# Shaping a minibinder for an abortive phage infection protein

The target is an abortive phage infection protein from Bacillales, or possibly one domain of it.

Target sequence: MDVKEIEGLVEGLRTGELNEVYVRKEDFLSFRSVLVKQKDFKHFRGIAAQGGHAVYHYLETARS

Its binding site has a helical side and a strand side. The helices present hydrophobic Phe28, Leu29, Val36 and Phe41 alongside positively charged Arg32 and Lys42. The strands contribute Arg45, Gly46, Ile47, Ala48, Ala49 and Tyr56, and a loop adds Arg63.

The binder is a 92-residue miniprotein that meets this site mainly through its first helix and first strand.

Starting binder sequence: SEKLEKLINNAYLFMLKAHASGLIGHLEFEETDEPPSFEVKAKVERIGKNKVRGWFIVGNVRFNVIIAGEDPEKKFEEIKKKLKELAKEAQQ

All structures and binding outcomes here are computed rather than measured. Every mutation is made in the binder, on the best design so far.

## 1. Phenylalanine 29 to leucine, glutamate 31 to arginine

Does this pair of mutations weaken binding?

Result: Yes, predicted binding is far weaker, and the starting design is kept. Originally, the binder's strand residue Phe29 nestles among the target's Phe28, Gly46, Ile47, Ala54 and Tyr56, while binder Glu31 forms a salt bridge with target Arg32. The mutant cannot be placed reliably on the target. Losing the aromatic ring and setting one arginine against another are both plausible causes, but this design cannot separate them.

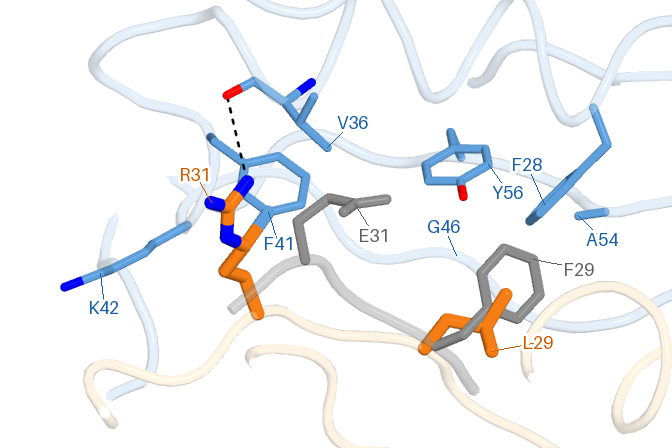
Phenylalanine 29 to leucine and glutamate 31 to arginine, with old side chains gray, new ones orange, and target residues including Phe28, Phe41 and Tyr56 blue. Each close-up shows one of several predicted models, with close polar atoms joined by dashes; the description keeps to bonds found in a majority of the models.

## 2. Isoleucine 8 to tyrosine, histidine 19 to glutamine

Which better describes this variant: a stronger binder than the starting design, or a weaker one?

Result: A much weaker one, by prediction, so both helix mutations are dropped. Binder Tyr8 retains isoleucine's contact with target Arg32 but loses target Phe28. Binder Gln19 touches the target's Ala48, whereas histidine also covered Ala49. The binder's Tyr12 and Leu13 leave target Lys25 too, suggesting that one or both mutations unsettle the helix.

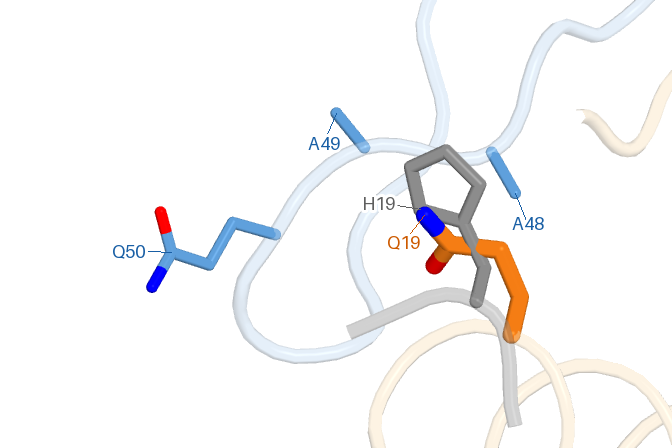
Histidine 19 to glutamine, beside the target's Ala48, Ala49 and Gln50.

## 3. Leucine 27 to alanine

May I ask whether leucine 27 to alanine is bad news for binding?

Result: It is predicted to be neither good nor bad here, and leucine stays. This strand position loses its side-chain contact with target Ala48 but keeps the backbone hydrogen bond to it. Meanwhile, binder Tyr12 trades the target's Lys25 for Ala54, which may offset the loss.

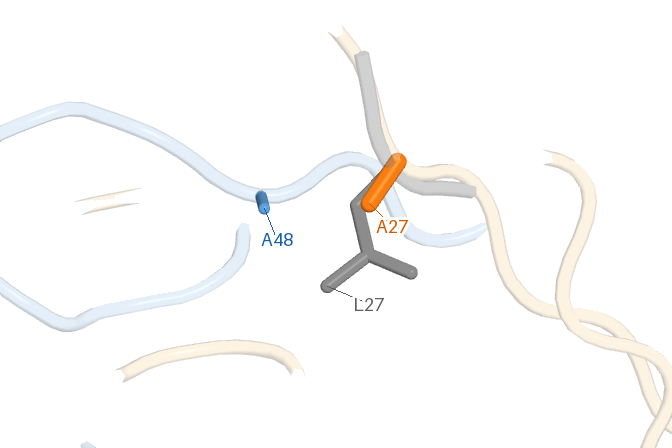
Leucine 27 to alanine, beside the target's Ala48.

## 4. Glutamate 31 to aspartate

Relative to the starting design, would glutamate 31 to aspartate be expected to raise or lower binding?

Result: Neither; predicted binding is about the same, and glutamate remains. The shorter acid still forms a salt bridge with the target's Arg32 and lies against its Val36 and Phe41. Either length apparently delivers the negative charge.

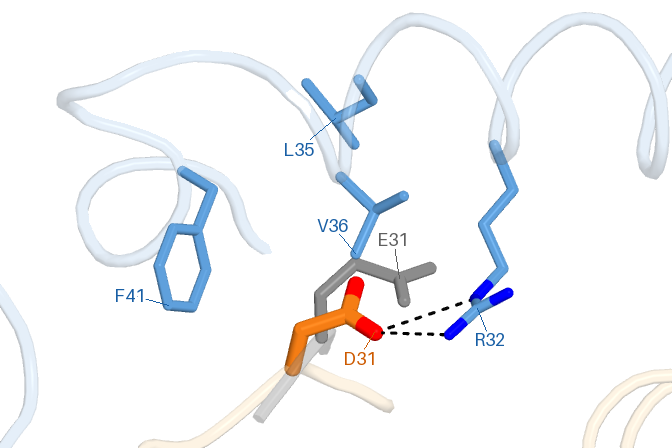
Glutamate 31 to aspartate, with the target's Arg32, Val36 and Phe41.

## 5. Leucine 16 to valine

In which direction does leucine 16 to valine push binding?

Result: Nowhere; computed binding stays put, and valine is not adopted. Leucine reaches from the binder's first helix to target Ala48, while the shorter valine only grazes target Gly52. That extra reach seems to matter little in this design.

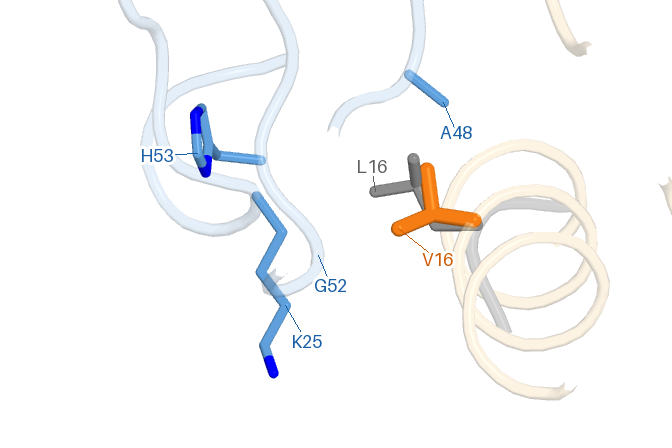
Leucine 16 to valine, near the target's Ala48, Gly52 and His53.

## 6. Tyrosine 12 to phenylalanine

Does tyrosine 12 to phenylalanine weaken binding?

Result: No, it strengthens predicted binding, and this becomes the best design so far. Tyrosine lay against the target's Lys25 and Phe28; without the hydroxyl, the ring meets its Phe28 and Arg32. Along the same helix, the binder's Leu13, Leu16 and Ala20 gain contact with the target's Leu29, Phe28 and Gly51, respectively, although binder Ile8 loosens. A fully nonpolar side chain probably lets the helix settle better onto this hydrophobic patch.

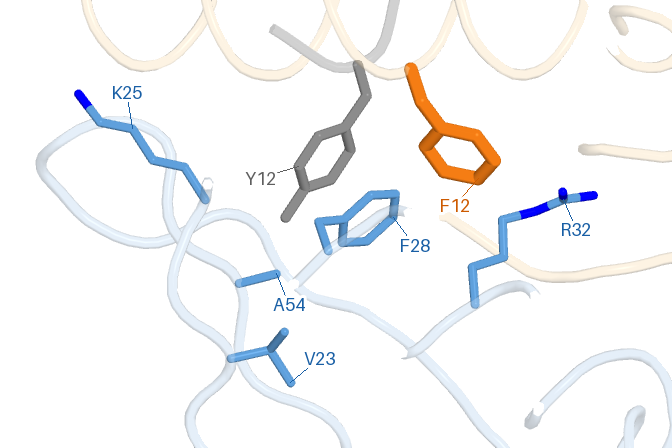
Tyrosine 12 to phenylalanine, among the target's Lys25, Phe28 and Arg32.

## 7. Histidine 19 to leucine

Is the histidine 19 to leucine variant a stronger binder than the best design so far, or a weaker one?

Result: A far weaker one in the prediction, so histidine stays. Leucine still touches the target's Ala48 and Ala49 and adds Gln50, so local contacts do not explain the drop. Elsewhere on the helix, the binder's Leu13, Leu16 and Ala20 lose the target's Leu29, Ala48 and Gly51, respectively. Histidine's flat, polar ring may help position the helix.

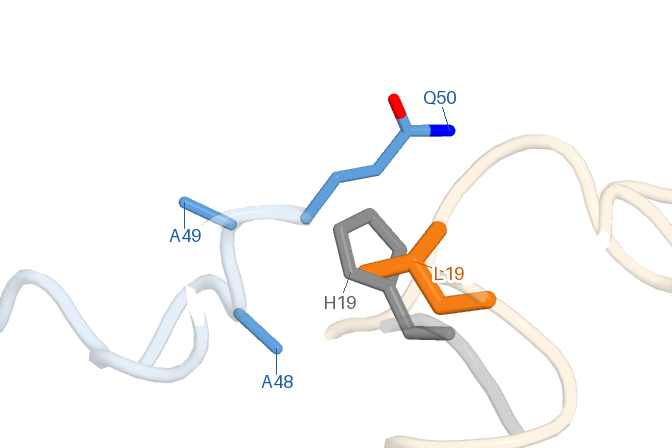
Histidine 19 to leucine, beside the target's Ala48, Ala49 and Gln50.

## 8. Phenylalanine 12 to tryptophan

If you don't mind my asking, is phenylalanine 12 to tryptophan bad news for binding?

Result: Yes, it is bad news for predicted binding, and phenylalanine is retained. Like tyrosine, tryptophan contacts the target's Lys25 and Phe28 rather than its Phe28 and Arg32. The helix contacts gained in design 6 disappear. A larger ring bearing a polar group seems to fit this spot less well.

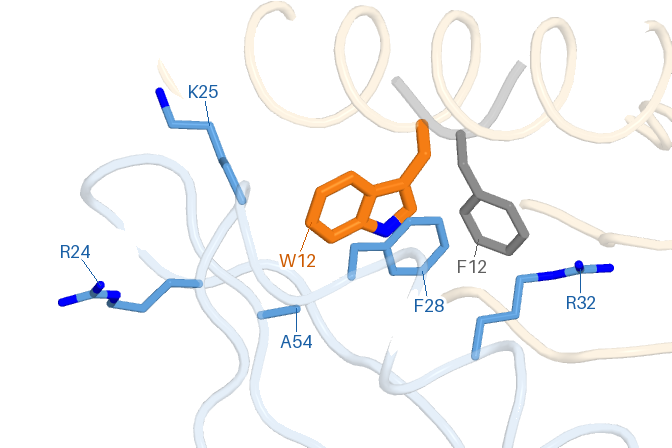
Phenylalanine 12 to tryptophan, among the target's Lys25, Phe28 and Arg32.

## 9. Glutamate 5 to lysine

Would glutamate 5 to lysine be expected to raise or lower binding?

Result: Neither; binding is expected to stay about level, and the mutation is set aside. Reversing this charge near the start of the binder's first helix removes a salt bridge to target Arg32, and lysine finds no lasting partner. The bridge may be dispensable because binder Glu31 also pairs with that arginine.

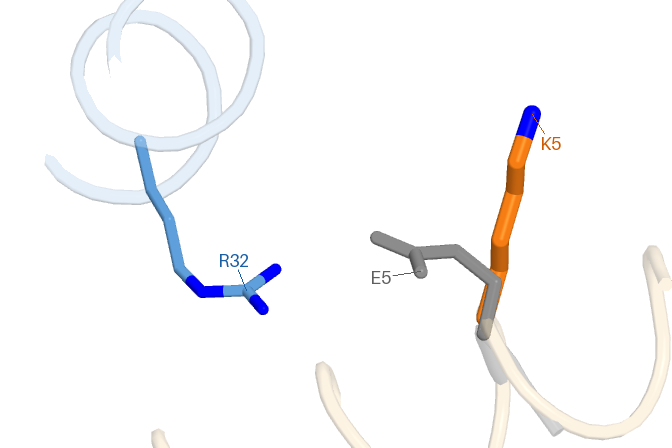
Glutamate 5 to lysine, near the target's Arg32.

## 10. Asparagine 60 to leucine

Which way does asparagine 60 to leucine push binding?

Result: Neither way, as modelled, so asparagine remains. This binder loop residue only brushes target Arg32, and leucine makes no persistent contact. There appears to be little interaction to lose.

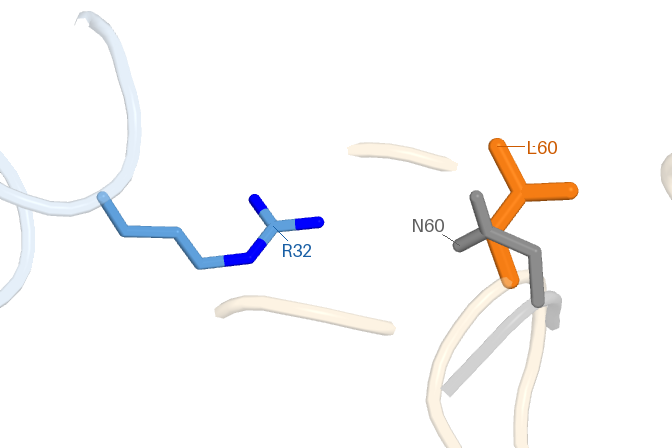
Asparagine 60 to leucine, near the target's Arg32.

## 11. Glutamate 28 to lysine, glutamate 31 to glutamine

Does replacing these two strand acids weaken binding?

Result: No, predicted binding looks unaffected, and neither mutation is kept. Binder Lys28 puts a positive charge beside target Arg45, where glutamate made a salt bridge. Binder Gln31 exchanges a salt bridge with target Arg32 for a hydrogen bond, and binder Glu5 loses its bridge too. Such charge pairs may add little net energy, as is common when water competes for them.

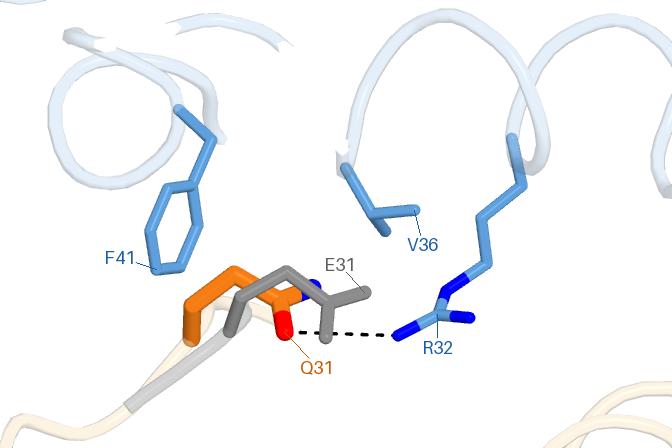
Glutamate 31 to glutamine, with the target's Arg32, Val36 and Phe41.

## 12. Isoleucine 8 to tryptophan, phenylalanine 12 to alanine

Which better describes this variant: stronger than the best design so far, or weaker?

Result: Weaker, according to the prediction, and both mutations are discarded. Binder Trp8 rests against the target's Arg32 and Val36, where isoleucine only skimmed the arginine. Binder Ala12 keeps target Phe28 but no longer reaches Arg32. The binder also loses Glu5's salt bridge and Ala20's contact with target Gly51. Added bulk at position 8, lost bulk at 12, or both could be responsible.

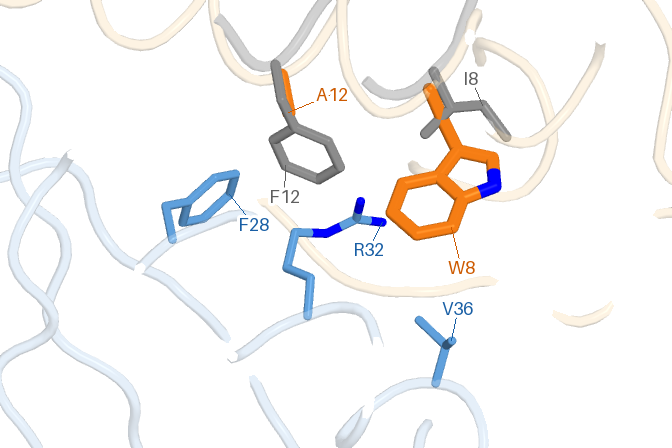
Isoleucine 8 to tryptophan and phenylalanine 12 to alanine, with the target's Phe28, Arg32 and Val36.

## 13. Lysine 80 to leucine

May I ask whether lysine 80 to leucine is bad news for binding?

Result: No, the computed effect is neither good nor bad, and lysine stays. Position 80 lies on the binder's second helix, where neither side chain holds a contact with the target.

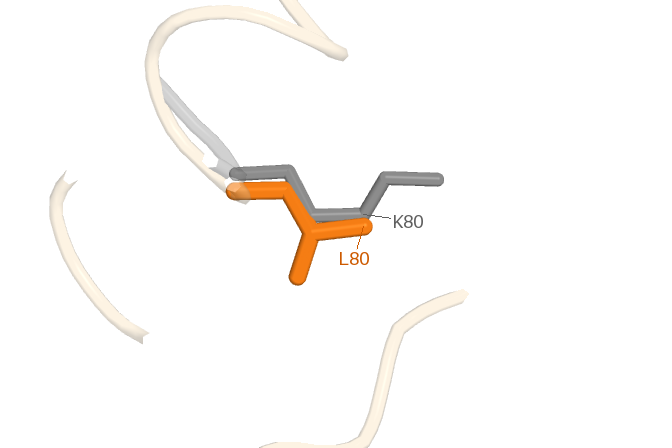
Lysine 80 to leucine, with no target residue close enough to show.

## 14. Glutamate 28 to alanine

Relative to the best design so far, would glutamate 28 to alanine raise or lower binding?

Result: Neither; predicted binding is essentially unchanged, and glutamate is retained. Alanine gives up the salt bridge to the target's Arg45 and only skims its Arg45, Gly46 and Ile47. Together with design 11, this suggests that binder position 28 does not need a negative charge.

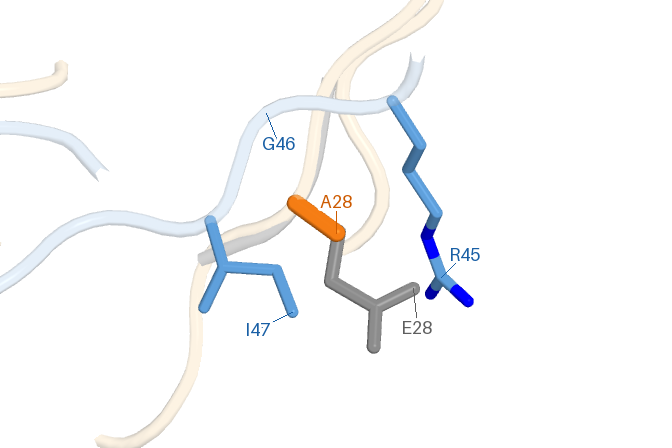
Glutamate 28 to alanine, beside the target's Arg45, Gly46 and Ile47.

## 15. Leucine 27 to alanine

In which direction does leucine 27 to alanine push binding when the binder carries Phe12?

Result: Steeply downward, by prediction, so leucine stays. As in design 3, the backbone hydrogen bond to target Ala48 survives and the side-chain contact goes. This time, the binder's Phe12, Leu13 and Leu16 also lose the target's Arg32, Leu29 and Phe28, respectively, despite some new contacts elsewhere. The helix arrangement that comes with binder Phe12 may depend on Leu27. A mutation tolerated in one design can be costly in another.

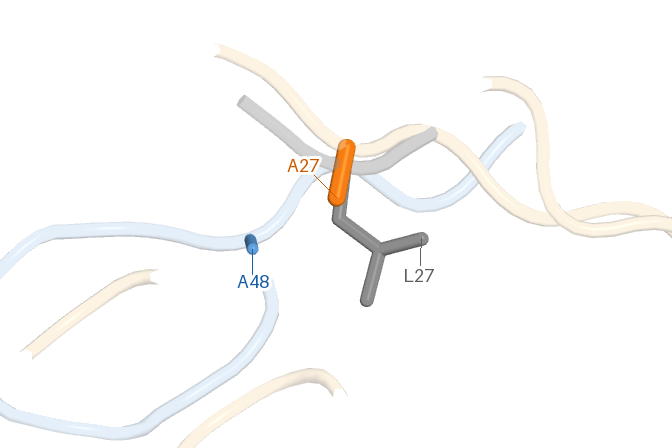
Leucine 27 to alanine, next to the target's Ala48.

## 16. Glutamate 30 to threonine

Does glutamate 30 to threonine weaken binding?

Result: No, modelled binding strengthens, making this the best design so far. Binder Glu30 had formed a salt bridge with target Arg63. Threonine instead leans against target Arg45, and binder Glu28 gains contact with target Ile47. Threonine branches at its beta carbon, a shape that favors strands, so it may steady the binder's strand against the target's.

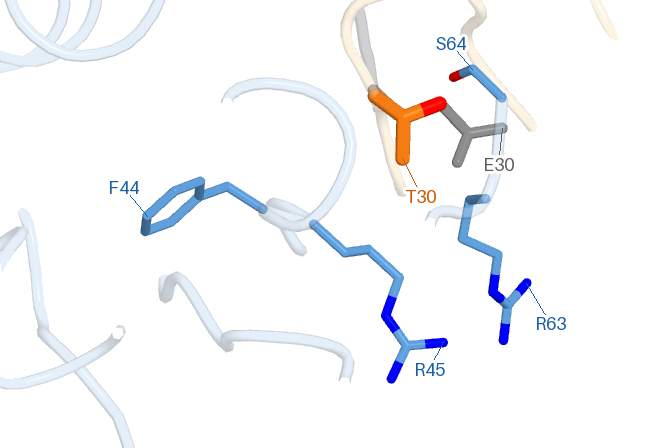
Glutamate 30 to threonine, with the target's Phe44, Arg45 and Arg63.

## 17. Phenylalanine 12 to leucine, threonine 30 to isoleucine

Is this variant better described as stronger than the best design so far, or weaker?

Result: Stronger, in the prediction, and both mutations are carried forward. Binder Leu12 preserves the contacts with the target's Phe28 and Arg32, so these do not require a ring. Binder Ile30 keeps target Arg45 and adds Arg63. Isoleucine is also beta-branched and offers more nonpolar surface to the arginines' hydrocarbon stems. That may help, but neither mutation is tested alone.

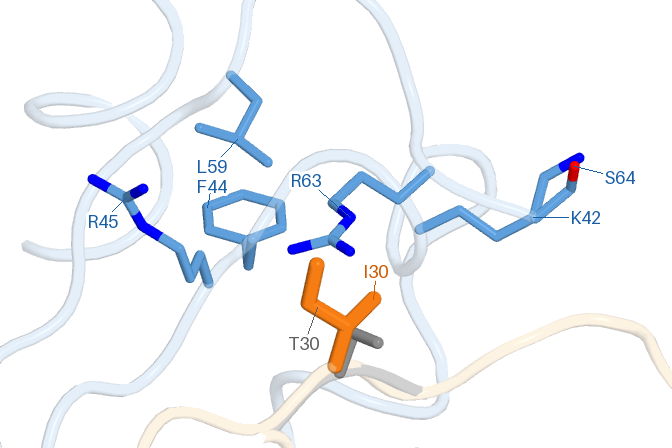
Threonine 30 to isoleucine, with the target's Phe44, Arg45 and Arg63.

## 18. Glutamate 34 to serine

Might I ask whether glutamate 34 to serine is bad news for binding?

Result: No, it is predicted to make little difference and is not adopted. Neither glutamate nor serine in this binder loop engages the target consistently, which probably explains the indifference.

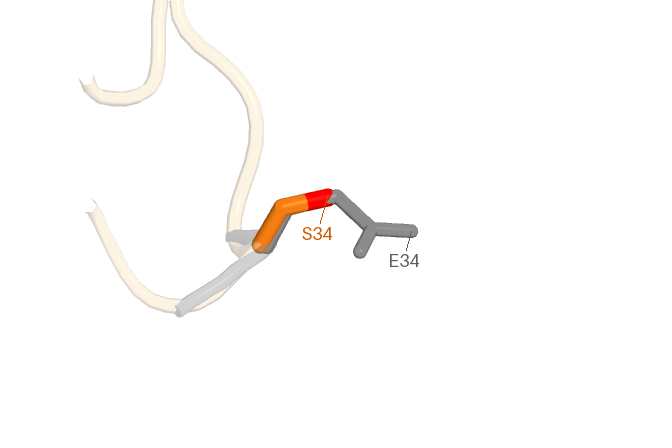
Glutamate 34 to serine, with no target residue near enough to draw.

## 19. Asparagine 9 to histidine, phenylalanine 29 to glycine

Would these two mutations be expected to raise or lower binding?

Result: They are expected to lower it greatly, and neither is kept. Binder Asn9 had touched target Leu29 and hydrogen-bonded to target Arg32. Binder Phe29 had rested against the target's Phe28, Gly46 and Tyr56, with a backbone hydrogen bond to that glycine. No dependable bound arrangement emerges for the mutant. Glycine removes the ring and tends to loosen strands, a plausible cause, though histidine may contribute.

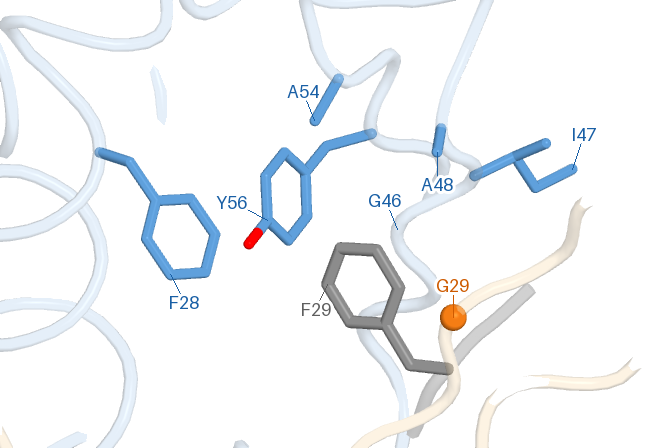
Phenylalanine 29 to glycine, among the target's Phe28, Gly46, Ala54 and Tyr56.

## The best design overall

Design 17 comes out on top, with a confidently modelled interface and far better predicted binding than the start. Its net mutations are tyrosine 12 to leucine and glutamate 30 to isoleucine.

Final binder sequence: SEKLEKLINNALLFMLKAHASGLIGHLEFIETDEPPSFEVKAKVERIGKNKVRGWFIVGNVRFNVIIAGEDPEKKFEEIKKKLKELAKEAQQ

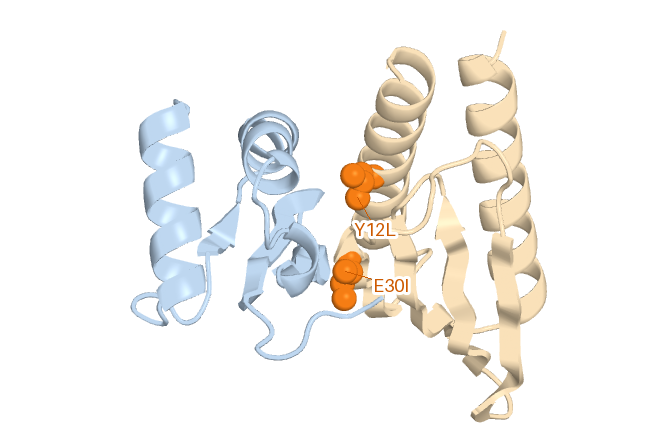
The whole final complex, with the target pale blue, the binder pale orange, and side chains that differ from the start as orange spheres.

## What does this target want from a binder?

The predictions favor a binder strand whose Leu27 and Phe29 form backbone hydrogen bonds with the target's Ala48 and Gly46. Both side chains are best preserved: trimming Leu27 is very costly alongside Phe12, and both designs lacking Phe29 fare far worse, though each carries another mutation. At binder position 30, they favor an uncharged, beta-branched residue over glutamate, even beside the target's arginines.

On the binder's helix, they favor phenylalanine or leucine at position 12, against target Phe28, over the bulkier, partly polar tyrosine or tryptophan. They also favor keeping binder His19 beside the target's Ala48 and Ala49. Leucine there is strongly disfavored, as is glutamine when combined with Tyr8.

Charge matching appears less important. Salt bridges from binder positions 5, 28 and 31 can be given up with little predicted cost, although arginine at 31 remains suspect, and the mutations at 34, 60 and 80 gain nothing. Overall, the predictions favor well-fitted nonpolar side chains and intact strand pairing, with each tolerated mutation checked again whenever the surrounding interface changes.